The target is the glutamine amidotransferase type-2 domain of glutamine--fructose-6-phosphate aminotransferase [isomerizing] from Legionella pneumophila subsp. pneumophila.

Target sequence: CGIMGAVSERDISKILLEGLRRLEYRGYDSAGIAVIDSQDRLKRVRIQGKVQNLADAMQETAIAGNTGIAHTRWATHGKPSEQNAHPHLSHGEIALVHNGIIENHEHLRQQLITYGYQFTSETDTEVAAHLIHYHYQQHENLLLAVQKAAAEMQGAFALGVIHQKRPEELVAIRKGSPLVLGFGIGENFIASDALALRSFAQSVIYMEEGDSACVTTQ

Starting minibinder: LLPVLLEYEKSKGYVSEIIRNPQEIYALVVEEIRKKEGEFVENDPDNVVDITVNFRGLEITYKARLEDGVYIARLVSARR

The predicted pose of the binder on its target:
């Protein structure tokens, strides 16, 4: 599985796609992207198949934006499907990509159902998306919402998170799965592997266990 | 221009000072790599070249390698 994300002063949709291509060194079975466009709308495209299939779908929808996240996954035991592809959404306001496993997702899912959240997938990633949304409603601070959600989640994971009302922010957190920050000129990045950033970033910092970051163009 | 990527770990000394001046540091490292271009062997994990730059009295040392056309320089130490 691979994570790519960017915040920039320009459209980053093609940068995200290229980053996924570099992370595609096995037969990945799904891919997706979410961006916040120039009208501060959260847009998502997901596909079953290879990164080229995502490229085709992105062209058809003309998806573009200055802040976004992208993901490619490798199915070891499950069926590939668009429904299970990242990014996952909560209320059309939050998009999230995830590597790793959230071990207590069943417990959290049941709590979120009692809070009124409706699930469209069986994934632990959707649980994380809704939990982050729940905390965002309480605090209206994306970094804090992600930190609070991560404190309740057990397992090994890495997240990249964006919110429609915070079009300048990309929040990343590492709790067991690798994640790096990349720095460019007028644009900054996250990725699960520095390989994805080699032509886009001038430098990278490897996140340490437990690190979180709010990434902006600065 | 040479394709160069600098790699940092937060636990190394002076990283915060270095990343506050990213473009000046990048330019210094690129220039030193250019001087030592002939020492690199592409995609050889045992071929590691020491790159040292001075930034405002801070001596910064990287270990660099050439991988798939990109020079990757990992910070190993910094001292004043």
């Amino acid at each position: 599985c691979g994570i790519m994300g960017a915040v920039s002063e320009r459209d980053i949709s093609k940068i995200l796609l290229e980053g996924l291509r570099r992370l595609e060194y096995r037969g990945y079975d799904s891919a997706g992207i979410a961006v916040i466009d120039s009208q501060d709308r959260l847009k998502r495209v997901r596909i079953q198949g290879k990164v080229q299939n995502l490229a085709d779908a992105m062209q058809e929808t003309a998806i573009a934006g200055n802040t976004g996240i992208a993901h490619t996954r490798w199915a070891t035991h499950g069926k590939p499907s668009e429904q299970n592809a990242h990014p996952h959404l909560s209320h059309g306001e939050i998009a999230l990509v995830h590597n790793g496993i959230i071990e207590n997702h069943e417990h959290l899912r049941q709590q979120l159902i009692t809070y009124g959240y409706q699930f469209t997938s069986e994934t632990d990633t959707e649980v994380a998306a809704h939990l982050i949304h729940y905390h965002y409603q309480q605090h209206e601070n994306l970094l804090l919402a992600v930190q609070k959600a991560a404190a309740e989640m057990q397992g090994a994971f890495a997240l990249g998170v964006i919110h429609q009302k915070r079009p300048e922010e990309l929040v990343a957190i590492r709790k067991g799965s690798p994640l790096v920050l990349g720095f460019g000129i007028g644009e900054n990045f996250i990725a699960s592997d520095a390989l994805a950033l080699r032509s886009f970033a001038q430098s990278v910092i490897y996140m340490e266990e437990g690190d979180s970051a709010c990434v902006t163009t600065q | 221009l040479l394709p160069v990527l600098l790699e940092y770990e937060k636990s190394k000394g002076y990283v915060s000072e270095i990343i506050r001046n990213p473009q000046e540091i990048y330019a210094l490292v690129v220039e030193e790599i250019r001087k030592k271009e002939g020492e690199f062997v592409e995609n050889d994990p045992d071929n590691v070249v020491d790159i040292t730059v001075n930034f405002r009295g801070l001596e910064i040392t990287y270990k660099a390698r050439l991988e798939d056309g990109v020079y990757i320089a990992r910070l190993v130490s910094a001292r004043r």

Every structure and outcome described here is a computed prediction, not a laboratory measurement.

For the Tyr8Val + Glu67Gln variant, predicted binding strength shrinks sharply. In the starting design, the first incumbent, binder Tyr8 lies on strand 1, forms backbone hydrogen bonds with target Val204 and Tyr206, and rests against Ser203 and Ile205. Binder Glu67, on strand 3, forms a salt bridge with target Arg198. The variant cannot be placed reliably, perhaps for want of the ring, the charge or both.

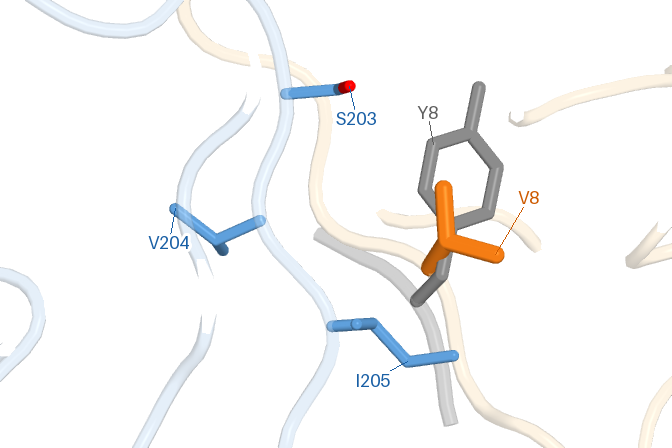
Binder edit Tyr8Val, with the old side chain gray, the new one orange, and target Ser203, Val204 and Ile205 blue. Dashes in these pictures mark polar contacts in a single prediction; the text goes by what most predictions agree on, which may be fewer bonds.

Edited by Tyr26Lys + Glu37Ala + Val70Leu, the binder is expected to bind less strongly. On helix 1, Lys26 keeps the tyrosine's contact with target Gln202 and adds a hydrogen bond, while position 37 stays off the interface. On strand 4, Leu70 meets target Arg198 as valine did. The cost may lie elsewhere: despite some new contacts, binder Leu5 loses target Ala201, and binder Glu7 loses target Tyr206.

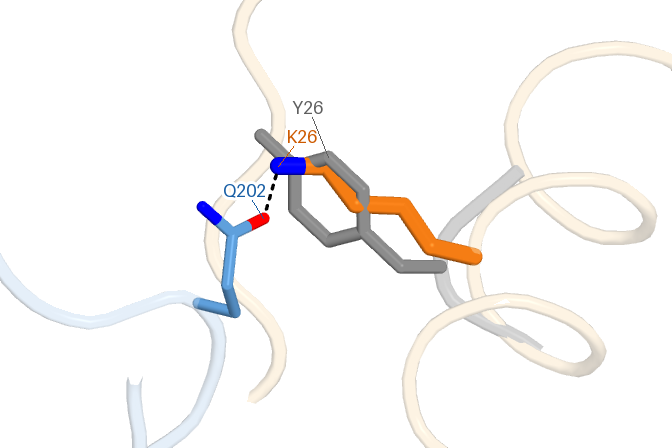
Tyr26Lys beside target Gln202.

Versus the incumbent, Leu5Asn + Glu67Asp is predicted to bind worse. Asparagine puts a polar amide where strand 1 lay against target Ala201 and Ser203, and aspartate shortens the side chain that reached target Arg198. Either could matter, but the modelled complex is too uncertain to say.

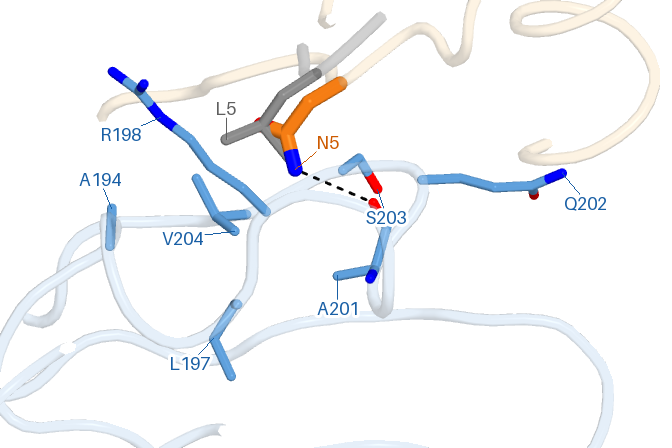
Leu5Asn among target residues including Arg198, Ala201 and Ser203.

For Ser11Gly + Tyr14Leu, computed binding strength grows slightly. Both edits fall in a binder loop. Gly11 retains the backbone hydrogen bond to target Glu208, which needs no serine side chain, and neither residue at position 14 steadily touches the target. Nearby, binder Lys10 now also packs against its salt-bridge partner, target Asp211, possibly reflecting a small adjustment of the loop. This variant becomes the incumbent.

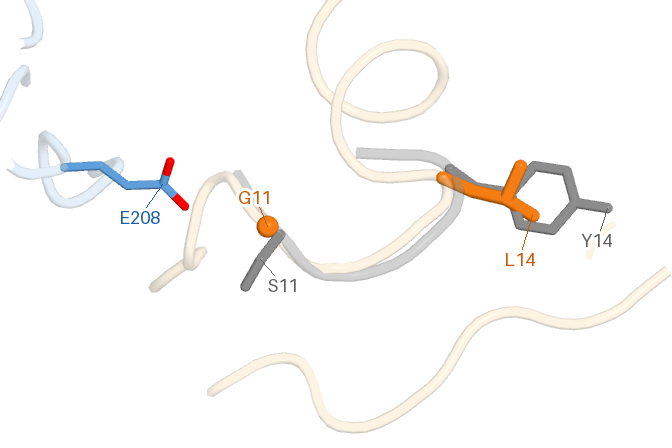
Ser11Gly + Tyr14Leu with target Glu208.

With Arg65Trp + Glu67Trp + Ile72Trp, the binder is predicted to hold the target less strongly. On strand 3, the edits remove the like-charge approach of Arg65 to target Arg198, but also the Glu67 salt bridge, and neither tryptophan finds a lasting partner. On strand 4, position 72 trades target Arg198 for Ala194 and Leu195. Binder Tyr8 and Lys10 also lose target Ile205, and gains elsewhere apparently fail to compensate.

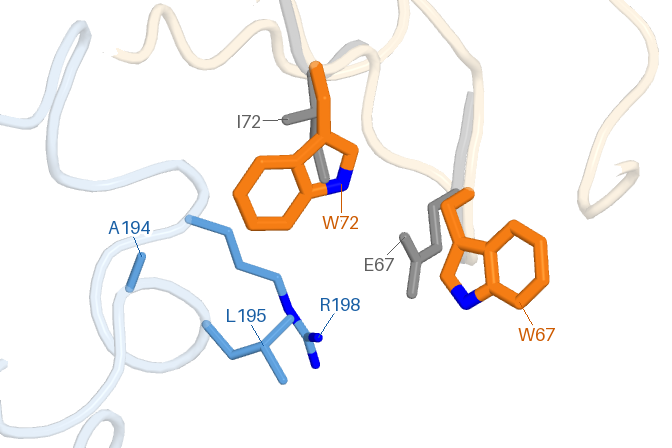
Glu67Trp + Ile72Trp with target Ala194, Leu195 and Arg198.

Against the incumbent, Tyr8His + Arg20Lys + Arg65Lys binds worse in the prediction. His8 preserves the strand pairing and the contact with target Ile205, and adds a hydrogen bond to the Val204 backbone, but no longer covers Ser203. Binder position 20, on helix 1, remains out of contact, and Lys65 stays clear of target Arg198. Reduced packing by the smaller ring is a plausible cause, though not an isolated one.

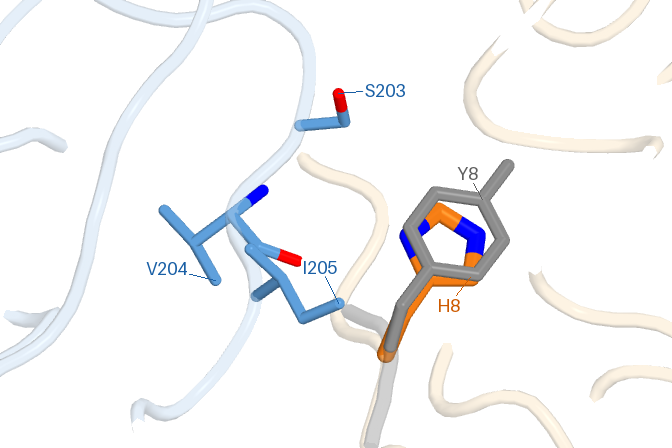
Tyr8His beside target Ser203, Val204 and Ile205.

For Glu7Val + Glu67Tyr, modelled binding strength persists at about the same level. On strand 1, Val7 still lies against target Val204 and Tyr206 but cannot make glutamate's hydrogen bond to the latter. Tyr67 gives up the salt bridge and only grazes target Leu195. Neither acid therefore seems indispensable, although new contacts, such as binder Leu5 with target Arg198, may offset their loss. The incumbent stays.

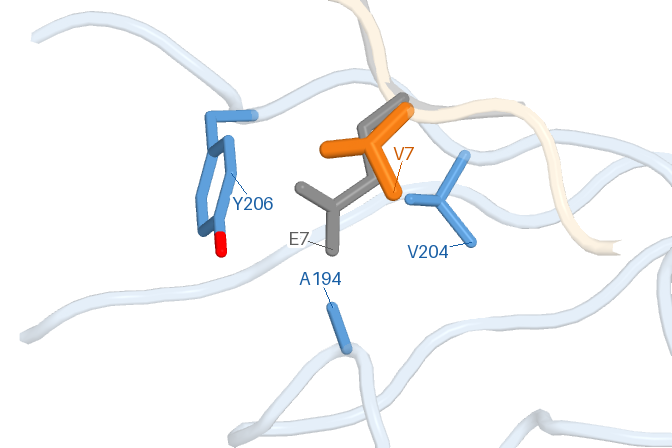
Glu7Val with target Ala194, Val204 and Tyr206.

If edited by Glu7Tyr + Tyr8His, the binder is expected to bind far less strongly. These neighbors on strand 1 had together engaged target Ser203 through Tyr206, and no dependable arrangement now emerges. Enlarging one side chain while shrinking the next may unsettle the paired strands.

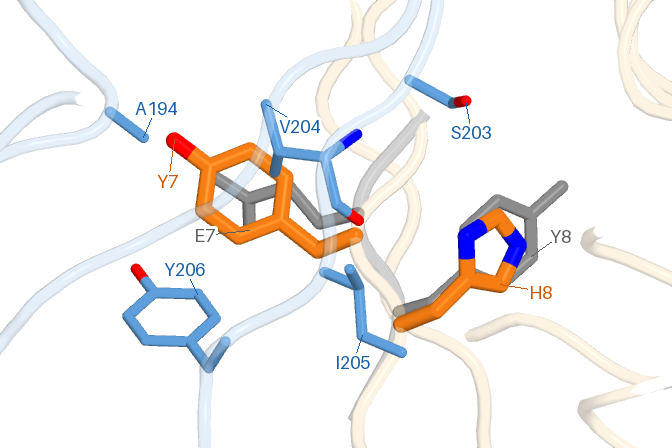
Glu7Tyr + Tyr8His with target Ala194 and Ser203 through Tyr206.

Relative to the incumbent, Leu6Trp + Tyr8Ile is predicted to bind far worse. Binder Leu6 had made backbone hydrogen bonds with target Gln202 and Val204 and, like Tyr8, leaned on Ser203. The new complex is uncertain, but a bulky indole and a branched aliphatic side chain may fit poorly where the backbones must approach closely.

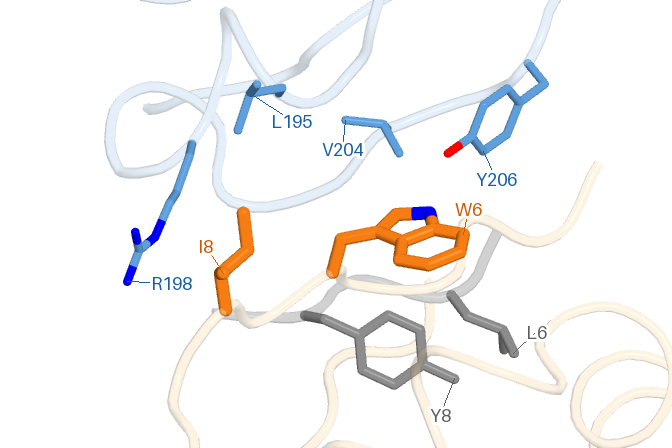
Leu6Trp + Tyr8Ile, with the old binder laid onto the new pose, near target Leu195, Arg198, Val204 and Tyr206.

For Leu5Thr + Leu6Thr + Lys10Arg, computed binding strength falls steeply. The leucines had covered target Ala201 through Ser203, while Lys10 touched Ile205 and Glu208 and paired with Asp211. Arginine keeps the charge, so lost hydrophobic surface on strand 1 is the likelier cause, though there is no trustworthy structure to confirm it.

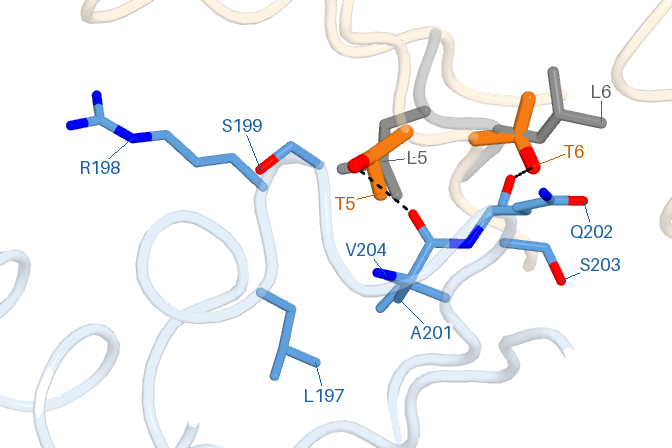
Leu5Thr + Leu6Thr with target residues including Ala201, Gln202 and Ser203.

Carrying Tyr26Thr + Val70Met, the binder is predicted to bind much less strongly. Threonine removes the ring that rested on target Gln202, and methionine lengthens a side chain that only brushed target Arg198. The binder's placement becomes unreliable; the old contacts point tentatively to position 26.

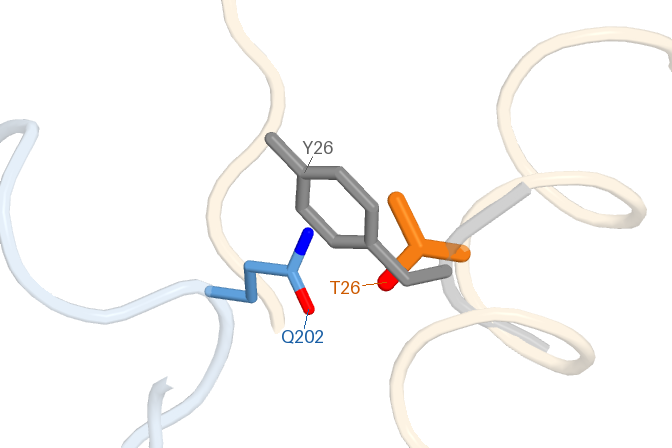
Tyr26Thr beside target Gln202.

Versus the incumbent, Leu5Met + Tyr8His + Tyr26His is modelled to bind about equally well. Where Leu5 touched target Ala201, Gln202 and Ser203, the flexible Met5 reaches Leu197, Arg198, Ala201 and Val204. His8 keeps only its backbone hydrogen bonds, and His26 takes over the contact with target Gln202. Packing gained at position 5 may balance that lost at position 8. The edits are not carried forward.

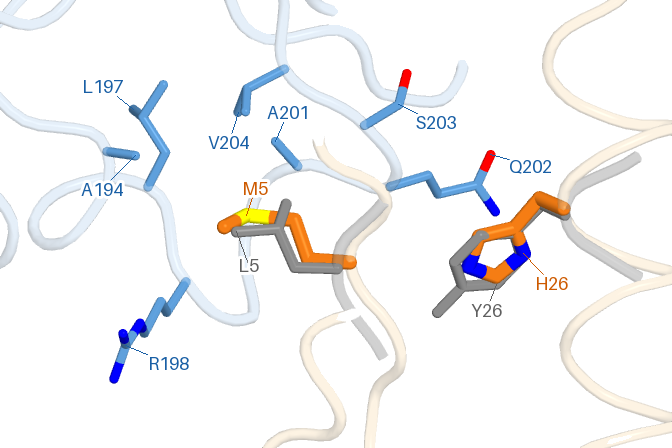
Leu5Met + Tyr26His with target residues including Leu197, Arg198 and Gln202.

For Leu5Thr + Tyr26Gln, expected binding strength shrinks greatly. Both original side chains touched target Gln202, and without the leucine's nonpolar bulk and the tyrosine's flat ring, no convincing complex forms in the model. Their contributions cannot be separated.

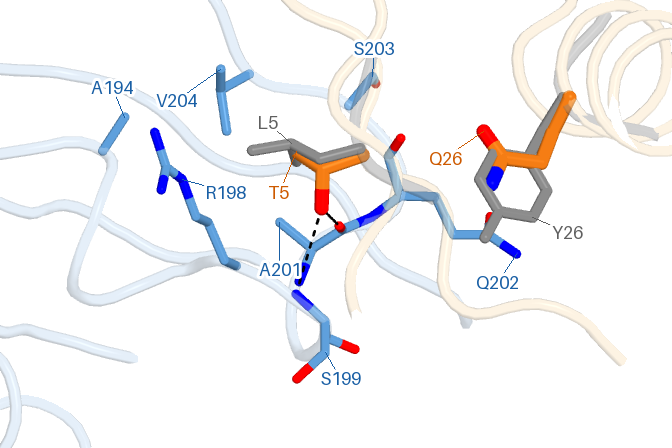
Leu5Thr + Tyr26Gln with target residues including Ala201, Gln202 and Ser203.

Edited by Leu5Met + Tyr8His, the binder is predicted to bind about as strongly as the incumbent, which is retained. Met5 again extends beyond leucine's contacts, here also reaching target Ala194, while His8 pairs through its backbone but loses tyrosine's packing. Since the outcome is similar with or without Tyr26His, that edit appears roughly neutral in this background.

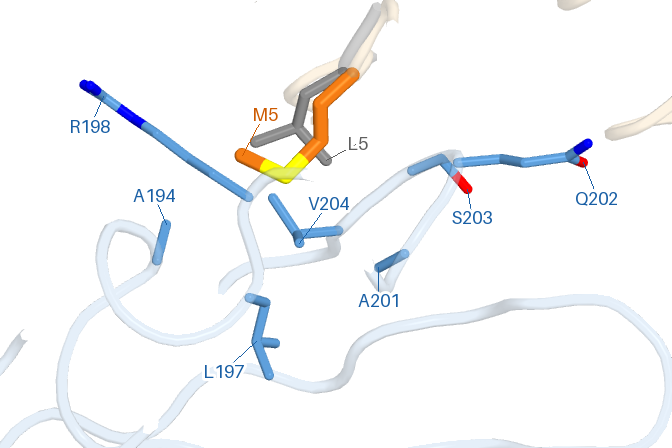
Leu5Met with target residues including Ala194, Leu197 and Val204.

Compared with the incumbent, Leu6Gln + Pro22Thr is computed to bind worse. The binder adopts a different pose, in which Gln6 has lost leucine's backbone pairing and packing, and position 22 on helix 1, formerly out of contact, meets target Asp211. Glutamine has the same backbone groups as leucine, so the nonpolar side chain may help hold the strand in place, although the helix edit could also drive the shift.

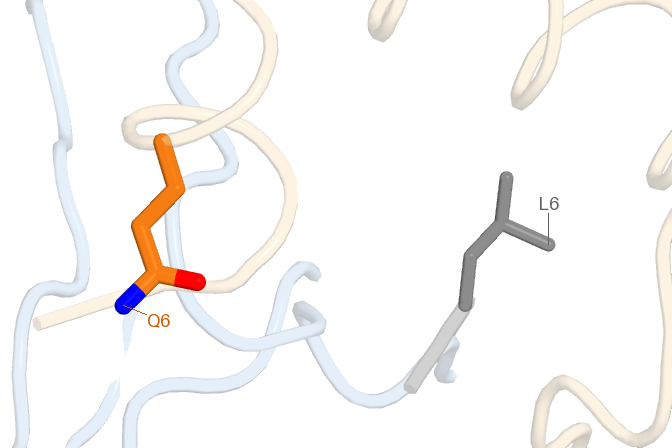
Leu6Gln, with the old binder laid onto the new pose and no target residue close enough to draw.

For Pro22Arg + Tyr26His, predicted binding strength grows substantially. Unlike proline, Arg22 lies against target Phe183, as binder Ile19 now does too, while His26 maintains the contact with target Gln202. Arginine's long chain and flat cationic head are well suited to an aromatic ring. The earlier neutrality of Tyr26His suggests that Arg22 contributes most, but the two may cooperate. This variant becomes the incumbent.

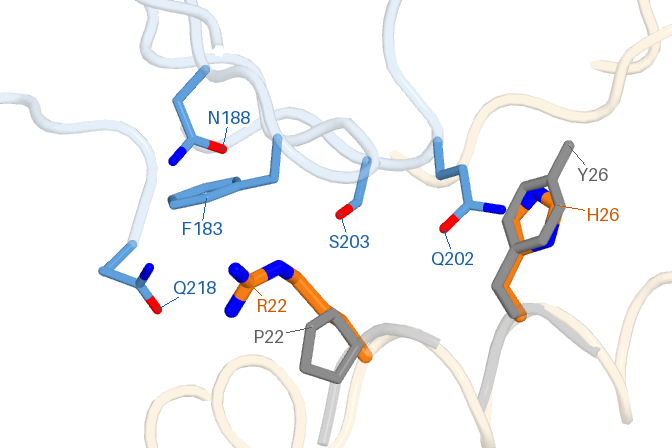
Pro22Arg + Tyr26His with target residues including Phe183, Asn188 and Gln202.

With Gly11Ser + Ile19Met + Ser77Glu, the binder is expected to bind slightly more strongly. On helix 1, Met19 spans target Phe183 and Ile205, where isoleucine touched only Phe183. The restored Ser11 skims target Glu208 as glycine did, and position 77, on strand 4, stays off the interface. Binder Glu7 gains a hydrogen bond to target Tyr206, while binder Tyr8 loses target Ile205. Methionine's reach is a reasonable but unproven explanation, and all three edits are kept.

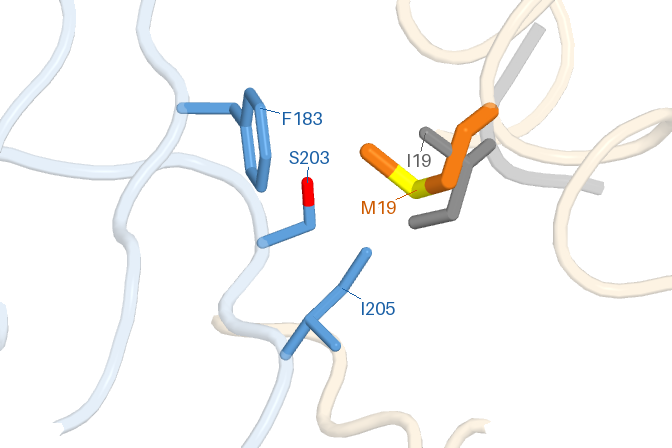
Ile19Met with target Phe183, Ser203 and Ile205.

Versus this new incumbent, Tyr8Phe + His26Gln is predicted to bind far worse. Phenylalanine strips the hydroxyl from the ring beside target Ser203, and glutamine replaces a histidine that both touched and hydrogen-bonded to target Gln202. The resulting structure is too uncertain to apportion the loss, though it echoes the other variants lacking a ring at position 26.

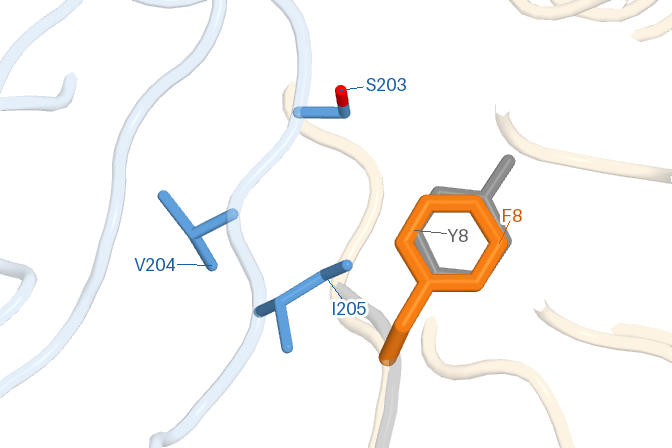
Tyr8Phe beside target Ser203, Val204 and Ile205.

The best design overall thus carries Tyr14Leu + Ile19Met + Pro22Arg + Tyr26His + Ser77Glu. Its interface is modelled with confidence, and it is predicted to bind far better than the starting design.

Final sequence: LLPVLLEYEKSKGLVSEIMRNRQEIHALVVEEIRKKEGEFVENDPDNVVDITVNFRGLEITYKARLEDGVYIARLVEARR

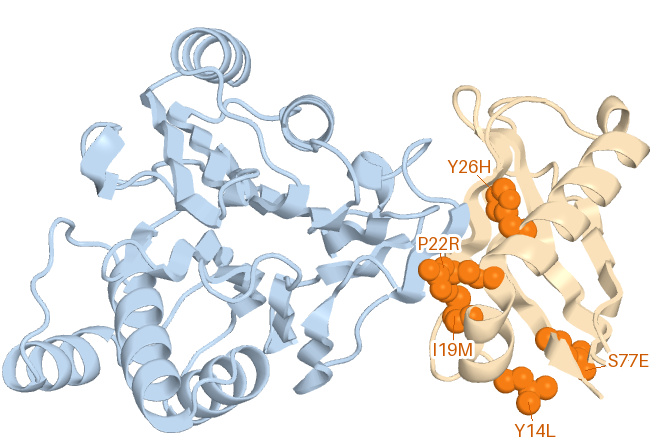
The final complex, with the target pale blue, the binder pale orange and side chains that differ from the start as orange spheres.

Against this target, the predictions favor a binder strand that pairs, through the backbone of positions 6 and 8, with target Gln202, Val204 and Tyr206. They favor leucine or methionine at binder position 5, leucine at 6 and tyrosine at 8, where histidine holds level only alongside Met5. On helix 1, they favor methionine at 19 and arginine at 22 over target Phe183, and a ring, histidine or tyrosine, at 26 against target Gln202. The best design keeps salt bridges from binder Lys10 to target Asp211 and from binder Glu67 to target Arg198, though the latter appears replaceable. As far as combined edits can show, the changes to avoid are polar side chains at positions 5 and 6, branched aliphatic ones at 8, clustered tryptophans near target Arg198, and loss of the ring at 26.